Changing a minibinder against a DUF3601 domain-containing protein

The target is a DUF3601 domain-containing protein from Vibrio.

Target sequence: MNNTCQNKSFGVLHPGVRYRVKKEFYDYNGERYQVDEEMVFIDHNFVPYESGLSLFFRTHNRELQIMLCNREGLQQHIVHELGAYFERQQ

Starting binder sequence: NEEEEELEREYQELKREFRRLLRELQWIAYKYGYENFDEDTYEMMAEIEALEAMIEELEEQLAYYRRLRQ

Predicted complex (target, then binder):
Amino acid sequence: MNNTCQNKSFGVLHPGVRYRVKKEFYDYNGERYQVDEEMVFIDHNFVPYESGLSLFFRTHNRELQIMLCNREGLQQHIVHELGAYFERQQ
Amino acid sequence: NEEEEELEREYQELKREFRRLLRELQWIAYKYGYENFDEDTYEMMAEIEALEAMIEELEEQLAYYRRLRQ
């Protein structure tokens, strides 16, 4: 509730930290994220629909939204093992 | 069969629209905050809920056809 005053960590993802994709994956909308893509984590949010989680990152010139459905057979394996998909850079 | 195939196409189409609106809603919430939703955003939420109900109905119909093939 009052935590919305500052960006929040999600698992291994901490605001302002740069990550490299170390394992290819597809998000809920079918967007592909390839190994070696780099991005800076900003924040996350949830919606009550489809156990939806969005991760917000910044790339070199824009903000990026990665949408993950936390259900078995969709992106649950990514949500539960973020450290397998994202490697901290700096 | 043809009925099941048509239902599957409709289901996928509704799922795509649902995902599009859900992504947009989360982006709005991120940029503006949940407390600052305007009338258009609330209309979008109502549309998302309507799609969710239609998708659930199609899922039940498709599950029925899949059981008949078992």
């Amino acid at each position: 509730m009052n935590n919305t005053c500052q960006n929040k960590s999600f698992g291994v993802l901490h605001p302002g930290v740069r990550y490299r994709v170390k394992k290819e994956f597809y998000d809920y909308n079918g967007e592909r994220y390839q190994v070696d893509e780099e991005m800076v984590f900003i924040d996350h949010n949830f919606v009550p629909y489809e156990s939806g989680l969005s991760l917000f990152f910044r790339t070199h010139n824009r903000e990026l939204q990665i949408m993950l459905c936390n259900r078995e057979g969709l992106q649950q394996h990514i949500v539960h093992e973020l450290g397998a998909y994202f490697e901290r850079q700096q | 069969n043809e009925e099941e195939e048509e239902l599957e196409r409709e289901y996928q189409e509704l799922k795509r629209e649902f995902r599009r609106l859900l992504r947009e809603l989360q982006w709005i919430a991120y940029k503006y905050g949940y407390e600052n939703f305007d009338e258009d955003t609330y209309e979008m939420m109502a549309e998302i809920e309507a799609l969710e109900a239609m998708i659930e109905e199609l899922e039940e119909q498709l599950a029925y056809y899949r059981r008949l093939r078992q």

All structures and binding effects described here are computed predictions, not laboratory measurements.

1. Does changing the binder's Arg19 to Phe, Arg23 to Val, Leu25 to Val and Trp27 to Met improve affinity? No, predicted affinity drops sharply. In the binder's first helix, Arg19 originally rests against target Tyr28 and Asn29, Arg23 against Met67, and Trp27 against Phe56, Glu63 and Gln65. The variant cannot be placed reliably, and no single change can be blamed. The starting design remains the parent sequence, on which the next trial builds.

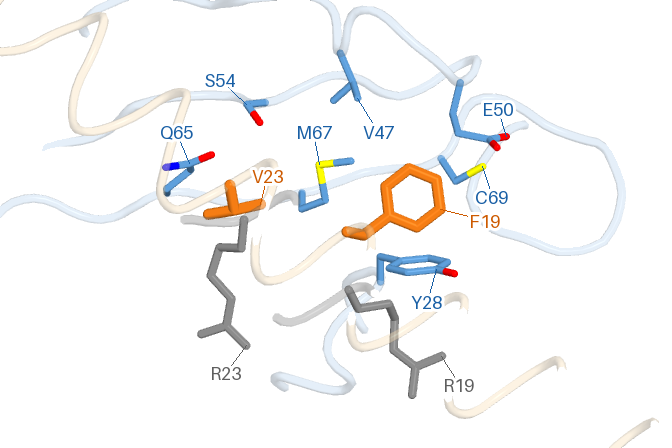
Arg19 to Phe and Arg23 to Val near target Tyr28 and Met67, with old side chains gray, new ones orange and target residues blue. Each close-up shows one of several predicted models, with close polar atoms joined by dashes; some don't hold up in repeat predictions, and the text doesn't count them.

2. What is the effect of Gln26 to Glu on binding? Strongly negative, the model predicts. Binder Gln26 hydrogen bonds to Asn45 and Ser54 in the target's strands, whereas the Glu variant finds no dependable fit. Glu is similar in size, so its charge or the lost amide donor is the likely problem.

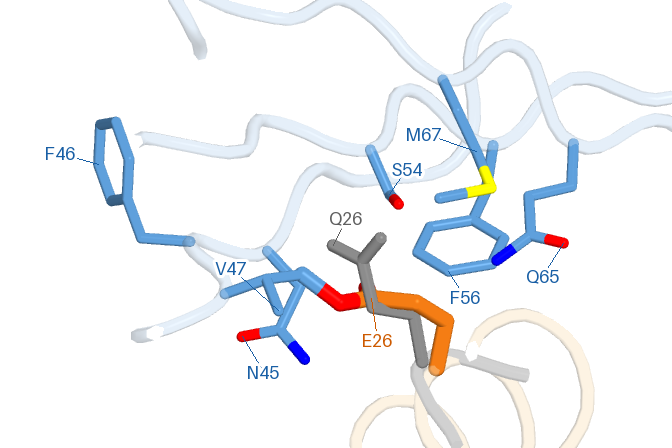
Gln26 to Glu near target Asn45 and Ser54.

3. Is the variant with Trp27 to Asn, Tyr30 to Met, Lys31 to Asn and Tyr34 to Phe an improvement over the parent sequence? No, it is a large predicted step backward, with no clear binding position. Binder Trp27 and Tyr30 had covered target Phe56, while Lys31 formed a salt bridge with target Glu63. Losing the rings and the charge together may undo this patch.

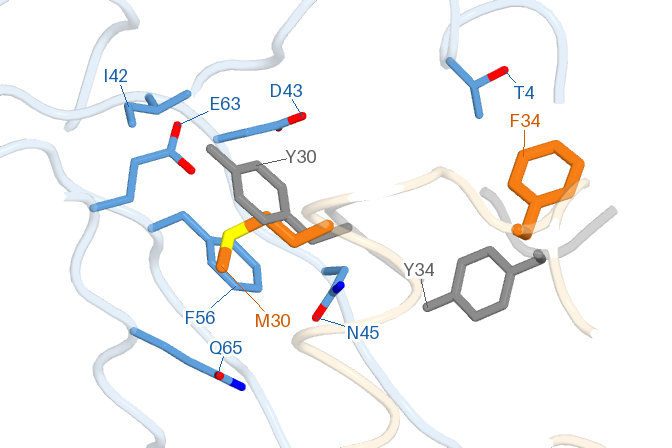
Tyr34 to Phe and Tyr30 to Met, overlaid on the earlier pose, near target Ile42 and Phe56.

4. For Arg23 to His, Leu25 to Lys, Lys31 to Asn and Met45 to Val, which way does binding move? Steeply downward in the prediction, leaving the binder's placement uncertain. The changes remove the salt bridge to target Glu63 and replace the side chain lying on Met67. Binder Leu25 and Met45 only grazed target Tyr49, though their replacements could also contribute.

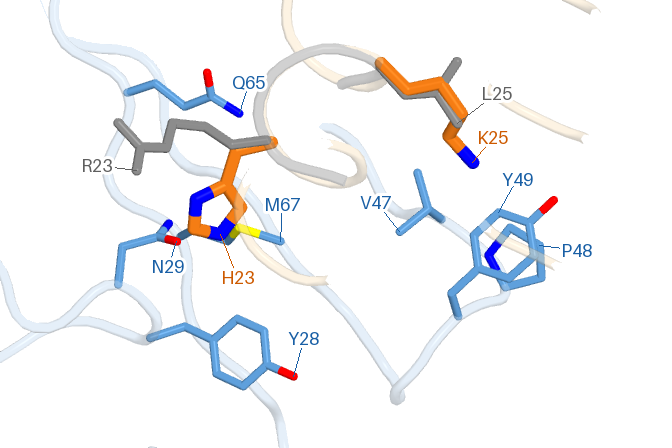
Arg23 to His and Leu25 to Lys, overlaid on the earlier pose, near target Tyr49 and Met67.

5. What is the verdict on Gln26 to Ser? Highly beneficial to predicted binding. Ser gives up packing against target Val47 and Ser54, but keeps the hydrogen bonds to Asn45 and Ser54 and adds one to Gln65. Binder Leu22 trades target Val47 for Tyr28 and Glu50. A shorter polar side chain probably lets the helix settle better, even though binder Glu52 now approaches the like-charged target Glu50. This variant becomes the parent sequence.

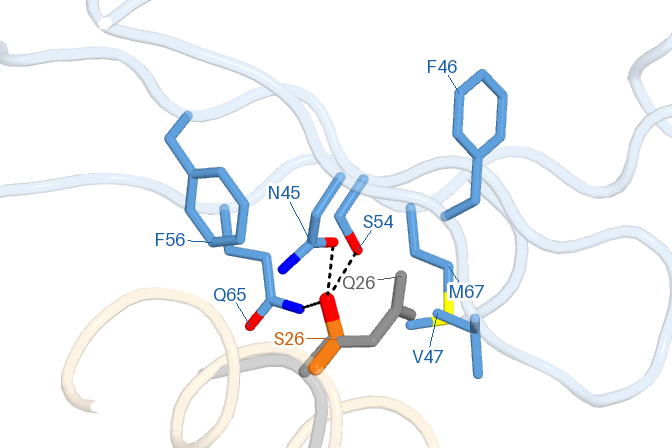
Gln26 to Ser near target Asn45, Ser54 and Gln65.

6. Do Phe18 to Leu, Leu22 to Phe, Leu25 to Ile and Trp27 to Arg improve affinity? No, computed affinity falls a long way, and no trustworthy complex emerges. Binder Leu22 had nestled among target Tyr28, Tyr49, Glu50 and Met67. Phe may crowd that site, and Arg may suit target Phe56 poorly, but this trial cannot separate the effects.

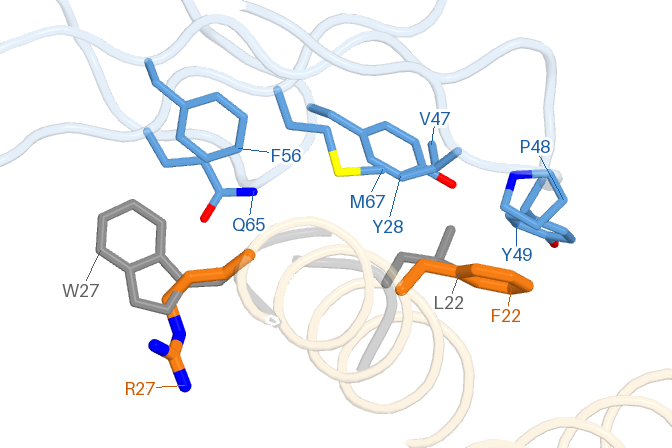
Leu22 to Phe and Trp27 to Arg near target Tyr49 and Phe56.

7. What is the predicted effect of Leu22 to Ile, Arg23 to Lys, Tyr34 to Pro and Ile55 to Ala? Neutral. Ile22 still meets target Tyr49 and Met67, and Lys23 keeps the backbone hydrogen bond to target Gln65. Pro34 loses the binder loop's contacts with target Phe46 and Pro48, while position 55 has no lasting contact either way. The changes are not kept.

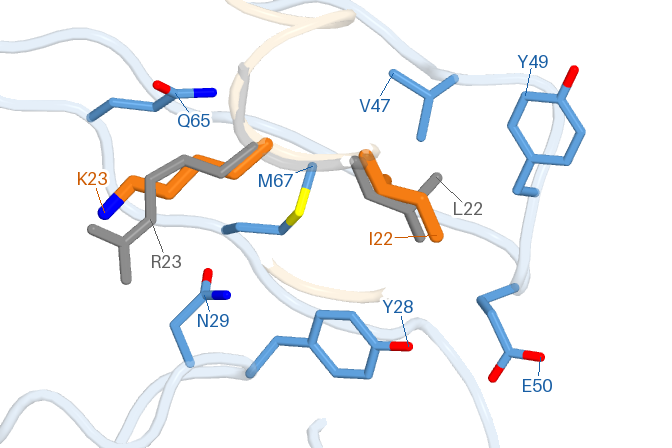
Leu22 to Ile and Arg23 to Lys near target Tyr49 and Gln65.

8. Do Asn1 to Met, Gln12 to Glu, Lys15 to Met and Ser26 to Gln improve on the parent sequence? No, they are a predicted step backward. Restoring Gln26 forfeits the hydrogen bond to target Gln65, and binder Leu22 and Leu25 lose packing. The other changed positions make little or no contact, so the reversal of trial 5 is the likeliest cause.

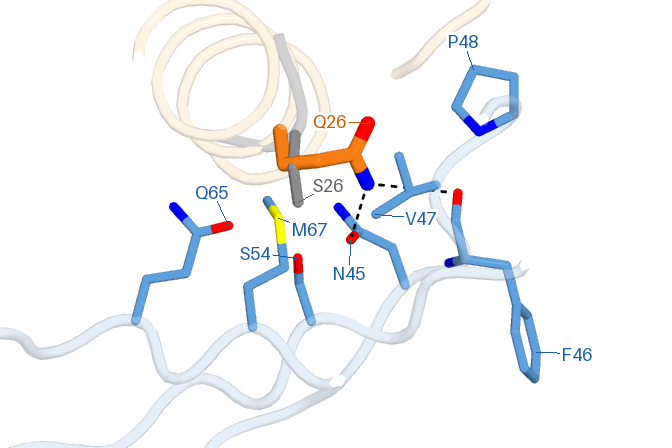
Ser26 to Gln near target Asn45, Phe46 and Gln65.

9. In which direction do Leu25 to Tyr, Trp27 to Ser, Tyr30 to Glu and Tyr34 to Phe take binding? Far downward in the model, with no settled arrangement. The binder loses the rings that lay on target Phe56, and Glu30 could repel target Glu63, to which Tyr30 had hydrogen bonded.

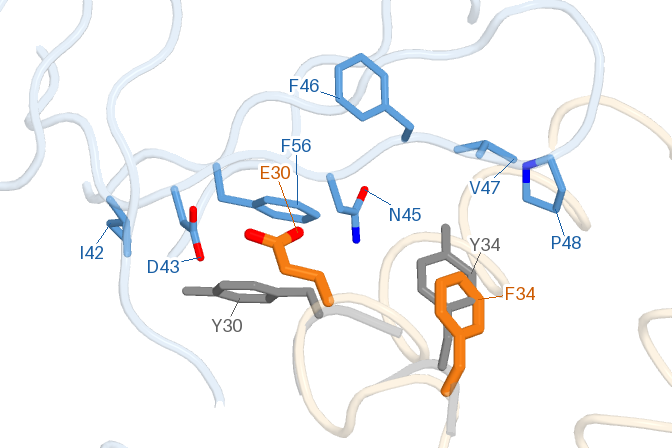
Tyr34 to Phe and Tyr30 to Glu, overlaid on the earlier pose, near target Phe46 and Phe56.

10. What is the verdict on Phe18 to Tyr? Neutral for predicted binding. Either ring leans on target Glu50, so the hydroxyl seems to add little. Binder Glu52 exchanges its closeness to Glu50 for contact with target Tyr49, without evident benefit. Phe18 stays.

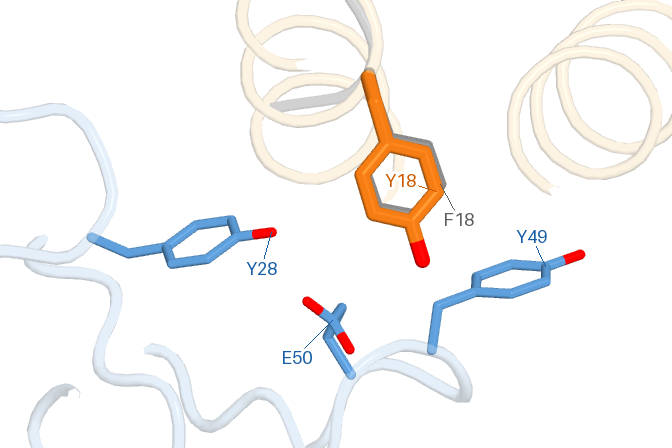
Phe18 to Tyr near target Tyr49 and Glu50.

11. Is affinity improved by Arg19 to Glu, Leu25 to Met, Tyr30 to Arg and Glu49 to Arg? No, it is predicted to drop greatly, and the binder has no reliable position. Charges reverse at Arg19, which lay against target Tyr28 and Asn29, and at second-helix Glu49, which hydrogen bonded to target Tyr49. Either reversal, or losing the Tyr30 ring, could matter.

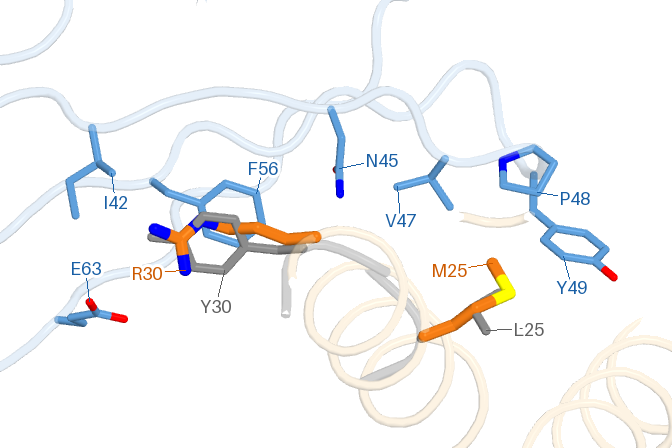
Tyr30 to Arg and Leu25 to Met near target Tyr49, Phe56 and Glu63.

12. What effect does Leu22 to Gln have on binding? A strongly negative one, by prediction. Leu touched target Tyr28, Tyr49, Glu50 and Met67, whereas Gln reaches only Val47. This largely hydrophobic site probably cannot repay the cost of stripping water from an amide.

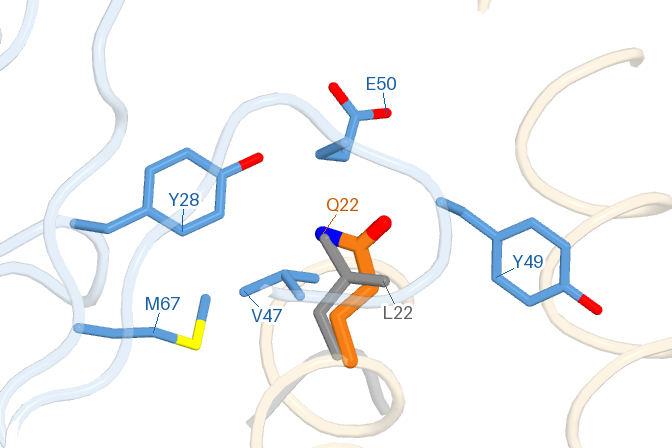
Leu22 to Gln near target Val47, Tyr49 and Met67.

13. Is Ser26 to Tyr an improvement over the parent sequence? No, predicted binding is far worse, and no convincing complex forms. The bulky ring probably cannot fit where Ser hydrogen bonds to target Asn45, Ser54 and Gln65, in keeping with Ser outperforming the longer Gln.

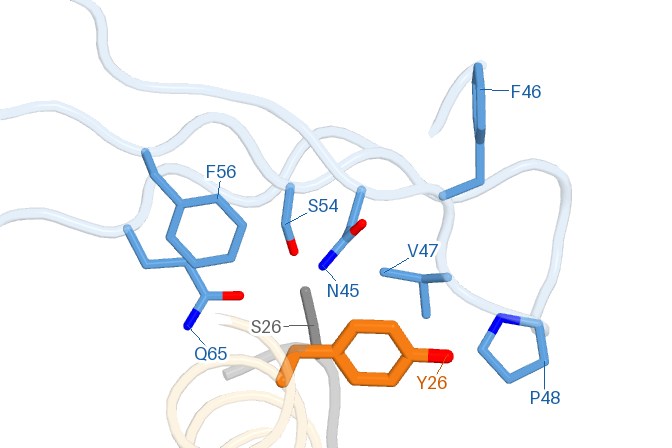
Ser26 to Tyr near target Asn45, Ser54 and Gln65.

14. Which way does Leu22 to Val move binding? Neither way appreciably, in the model. Val lets go of target Tyr28 and Glu50 but holds Tyr49 and Met67, suggesting that these are the more important partners. The parent sequence keeps Leu22.

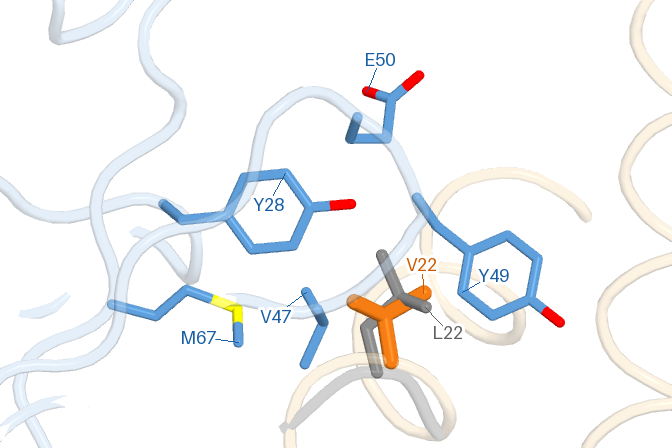
Leu22 to Val near target Tyr28, Tyr49 and Met67.

15. What is the verdict on Leu25 to Gly, Ser26 to Thr, Tyr30 to Ile and Glu49 to Arg? Severely detrimental in the prediction, with the docking unresolved. Binder Leu25 and Glu49 had both pressed on target Tyr49, and Tyr30 on Ile42 and Phe56. Beyond those losses, Gly may loosen the helix and Thr may crowd position 26.

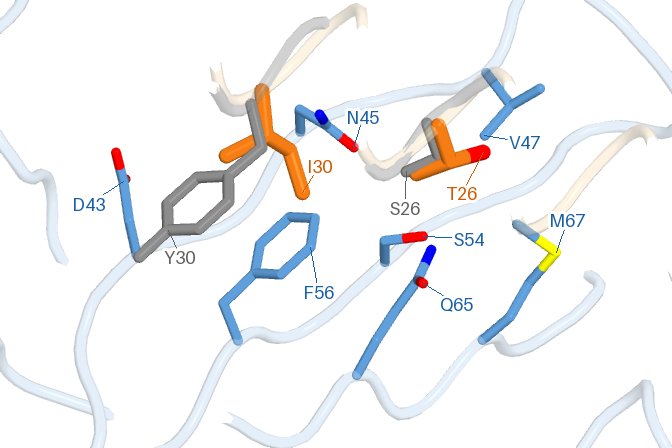
Ser26 to Thr and Tyr30 to Ile, overlaid on the earlier pose, near target Asn45 and Phe56.

16. Does Leu22 to Ile alone improve affinity? No, predicted affinity is about steady, and the change is set aside. Like Val, Ile retains target Tyr49 and Met67. Hydrophobic character appears to matter more here than the exact branching.

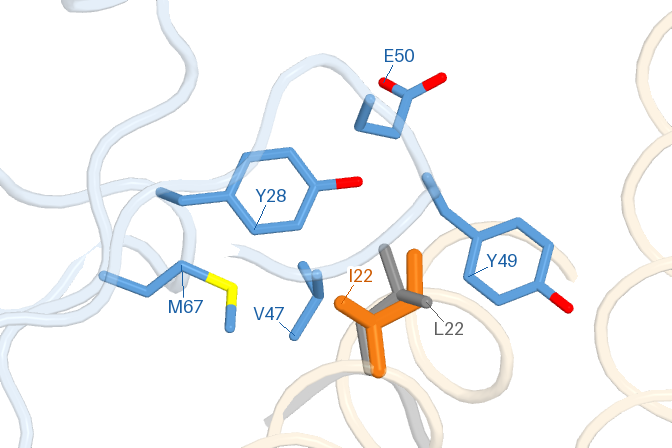
Leu22 to Ile near target Tyr49 and Met67.

17. What is the modelled effect of Tyr34 to Ile? Neutral. The binder's loop loses its hydrogen bond to the backbone of target Phe46 and its packing against Pro48, so these contacts seem dispensable, as trial 7 suggests. The parent sequence is unchanged.

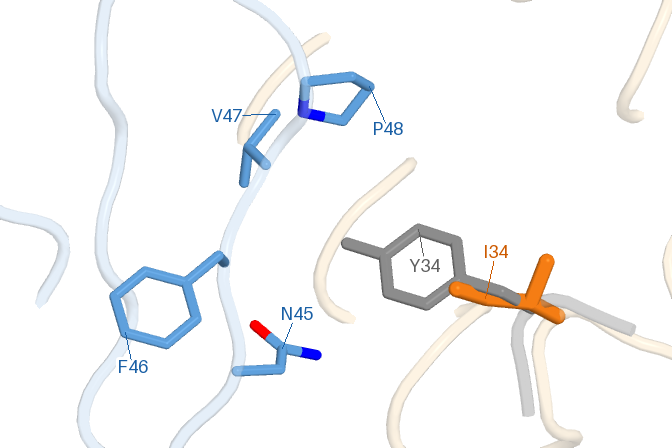
Tyr34 to Ile near target Phe46 and Pro48.

18. Is the variant with Phe18 to Asn, Arg19 to Phe, Leu22 to Tyr and Tyr34 to Met an improvement? No, predicted binding is worse. Phe19 gains target Tyr49 and Met67, and Tyr22 hydrogen bonds to the backbone of target Pro48. However, the binder shifts: target Tyr49 loses its packing with binder Leu25 and Ile48 and its hydrogen bond to Glu49. The new rings may displace more than they add.

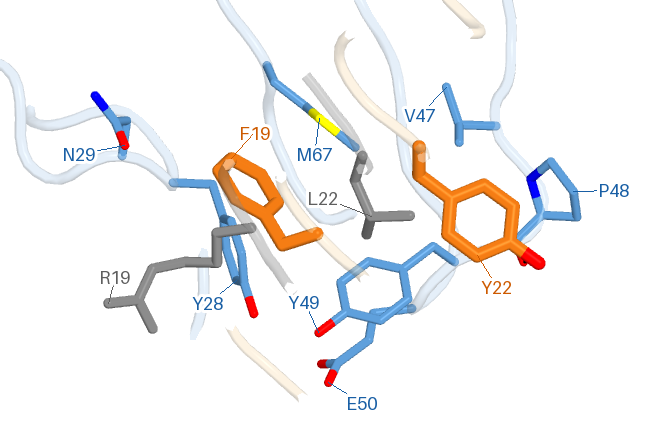
Leu22 to Tyr and Arg19 to Phe near target Pro48, Tyr49 and Met67.

19. For Phe18 to Leu, Leu22 to Val, Arg23 to Lys and Trp27 to Tyr, which way does binding move? Upward: predicted binding improves. Leu18 still meets target Glu50, and Val22 sits among target Tyr28, Val47, Tyr49 and Met67. Lys23 adds packing against target Gln65 and a hydrogen bond to its backbone, while binder Leu25 gains Val47. Tyr27 only brushes the patch that Trp covered. Smaller side chains may seat the helix better together, but no single change earns the credit. All four are kept.

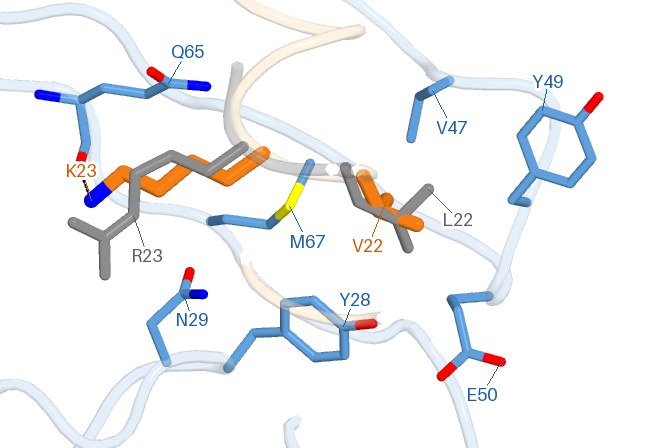
Leu22 to Val and Arg23 to Lys near target Val47, Tyr49 and Gln65.

The best design comes from trial 19, carries Ser26 from trial 5, and is predicted to bind far better than the start: NEEEEELEREYQELKRELRRLVKELSYIAYKYGYENFDEDTYEMMAEIEALEAMIEELEEQLAYYRRLRQ

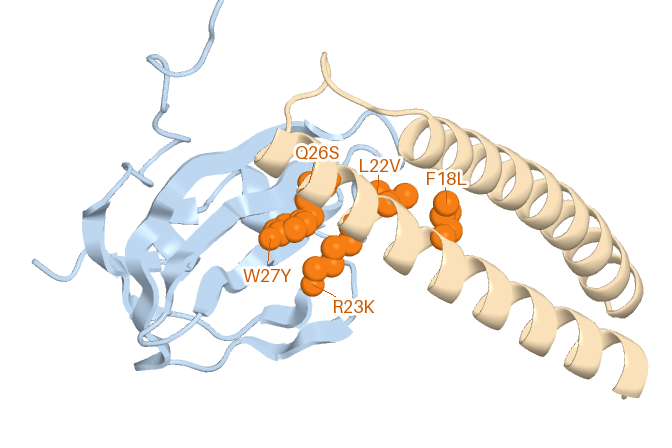
The final complex, with the target pale blue, the binder pale orange and side chains that differ from the start as orange spheres.

The predictions favor an interface carried mainly by the binder's first helix. Position 26 does best with a small, neutral hydrogen-bonding side chain, Ser, facing target Asn45, Ser54 and Gln65. Position 22 calls for Leu, Ile or Val against target Tyr49 and Met67, with binder Leu25, Ile48 and Glu49 also surrounding Tyr49.

Less certainly, since they change only in groups, the predictions favor aromatic rings at binder positions 27 and 30 near target Phe56, Lys31 opposite target Glu63, Arg19 beside target Tyr28, and Lys or Arg at 23 beside target Gln65. Binder positions 18 and 34 tolerate some variety. The changes to avoid, by these predictions, are bulk or negative charge at 26, a polar amide and possibly an aromatic ring at 22, and stripping both rings from positions 27 and 30.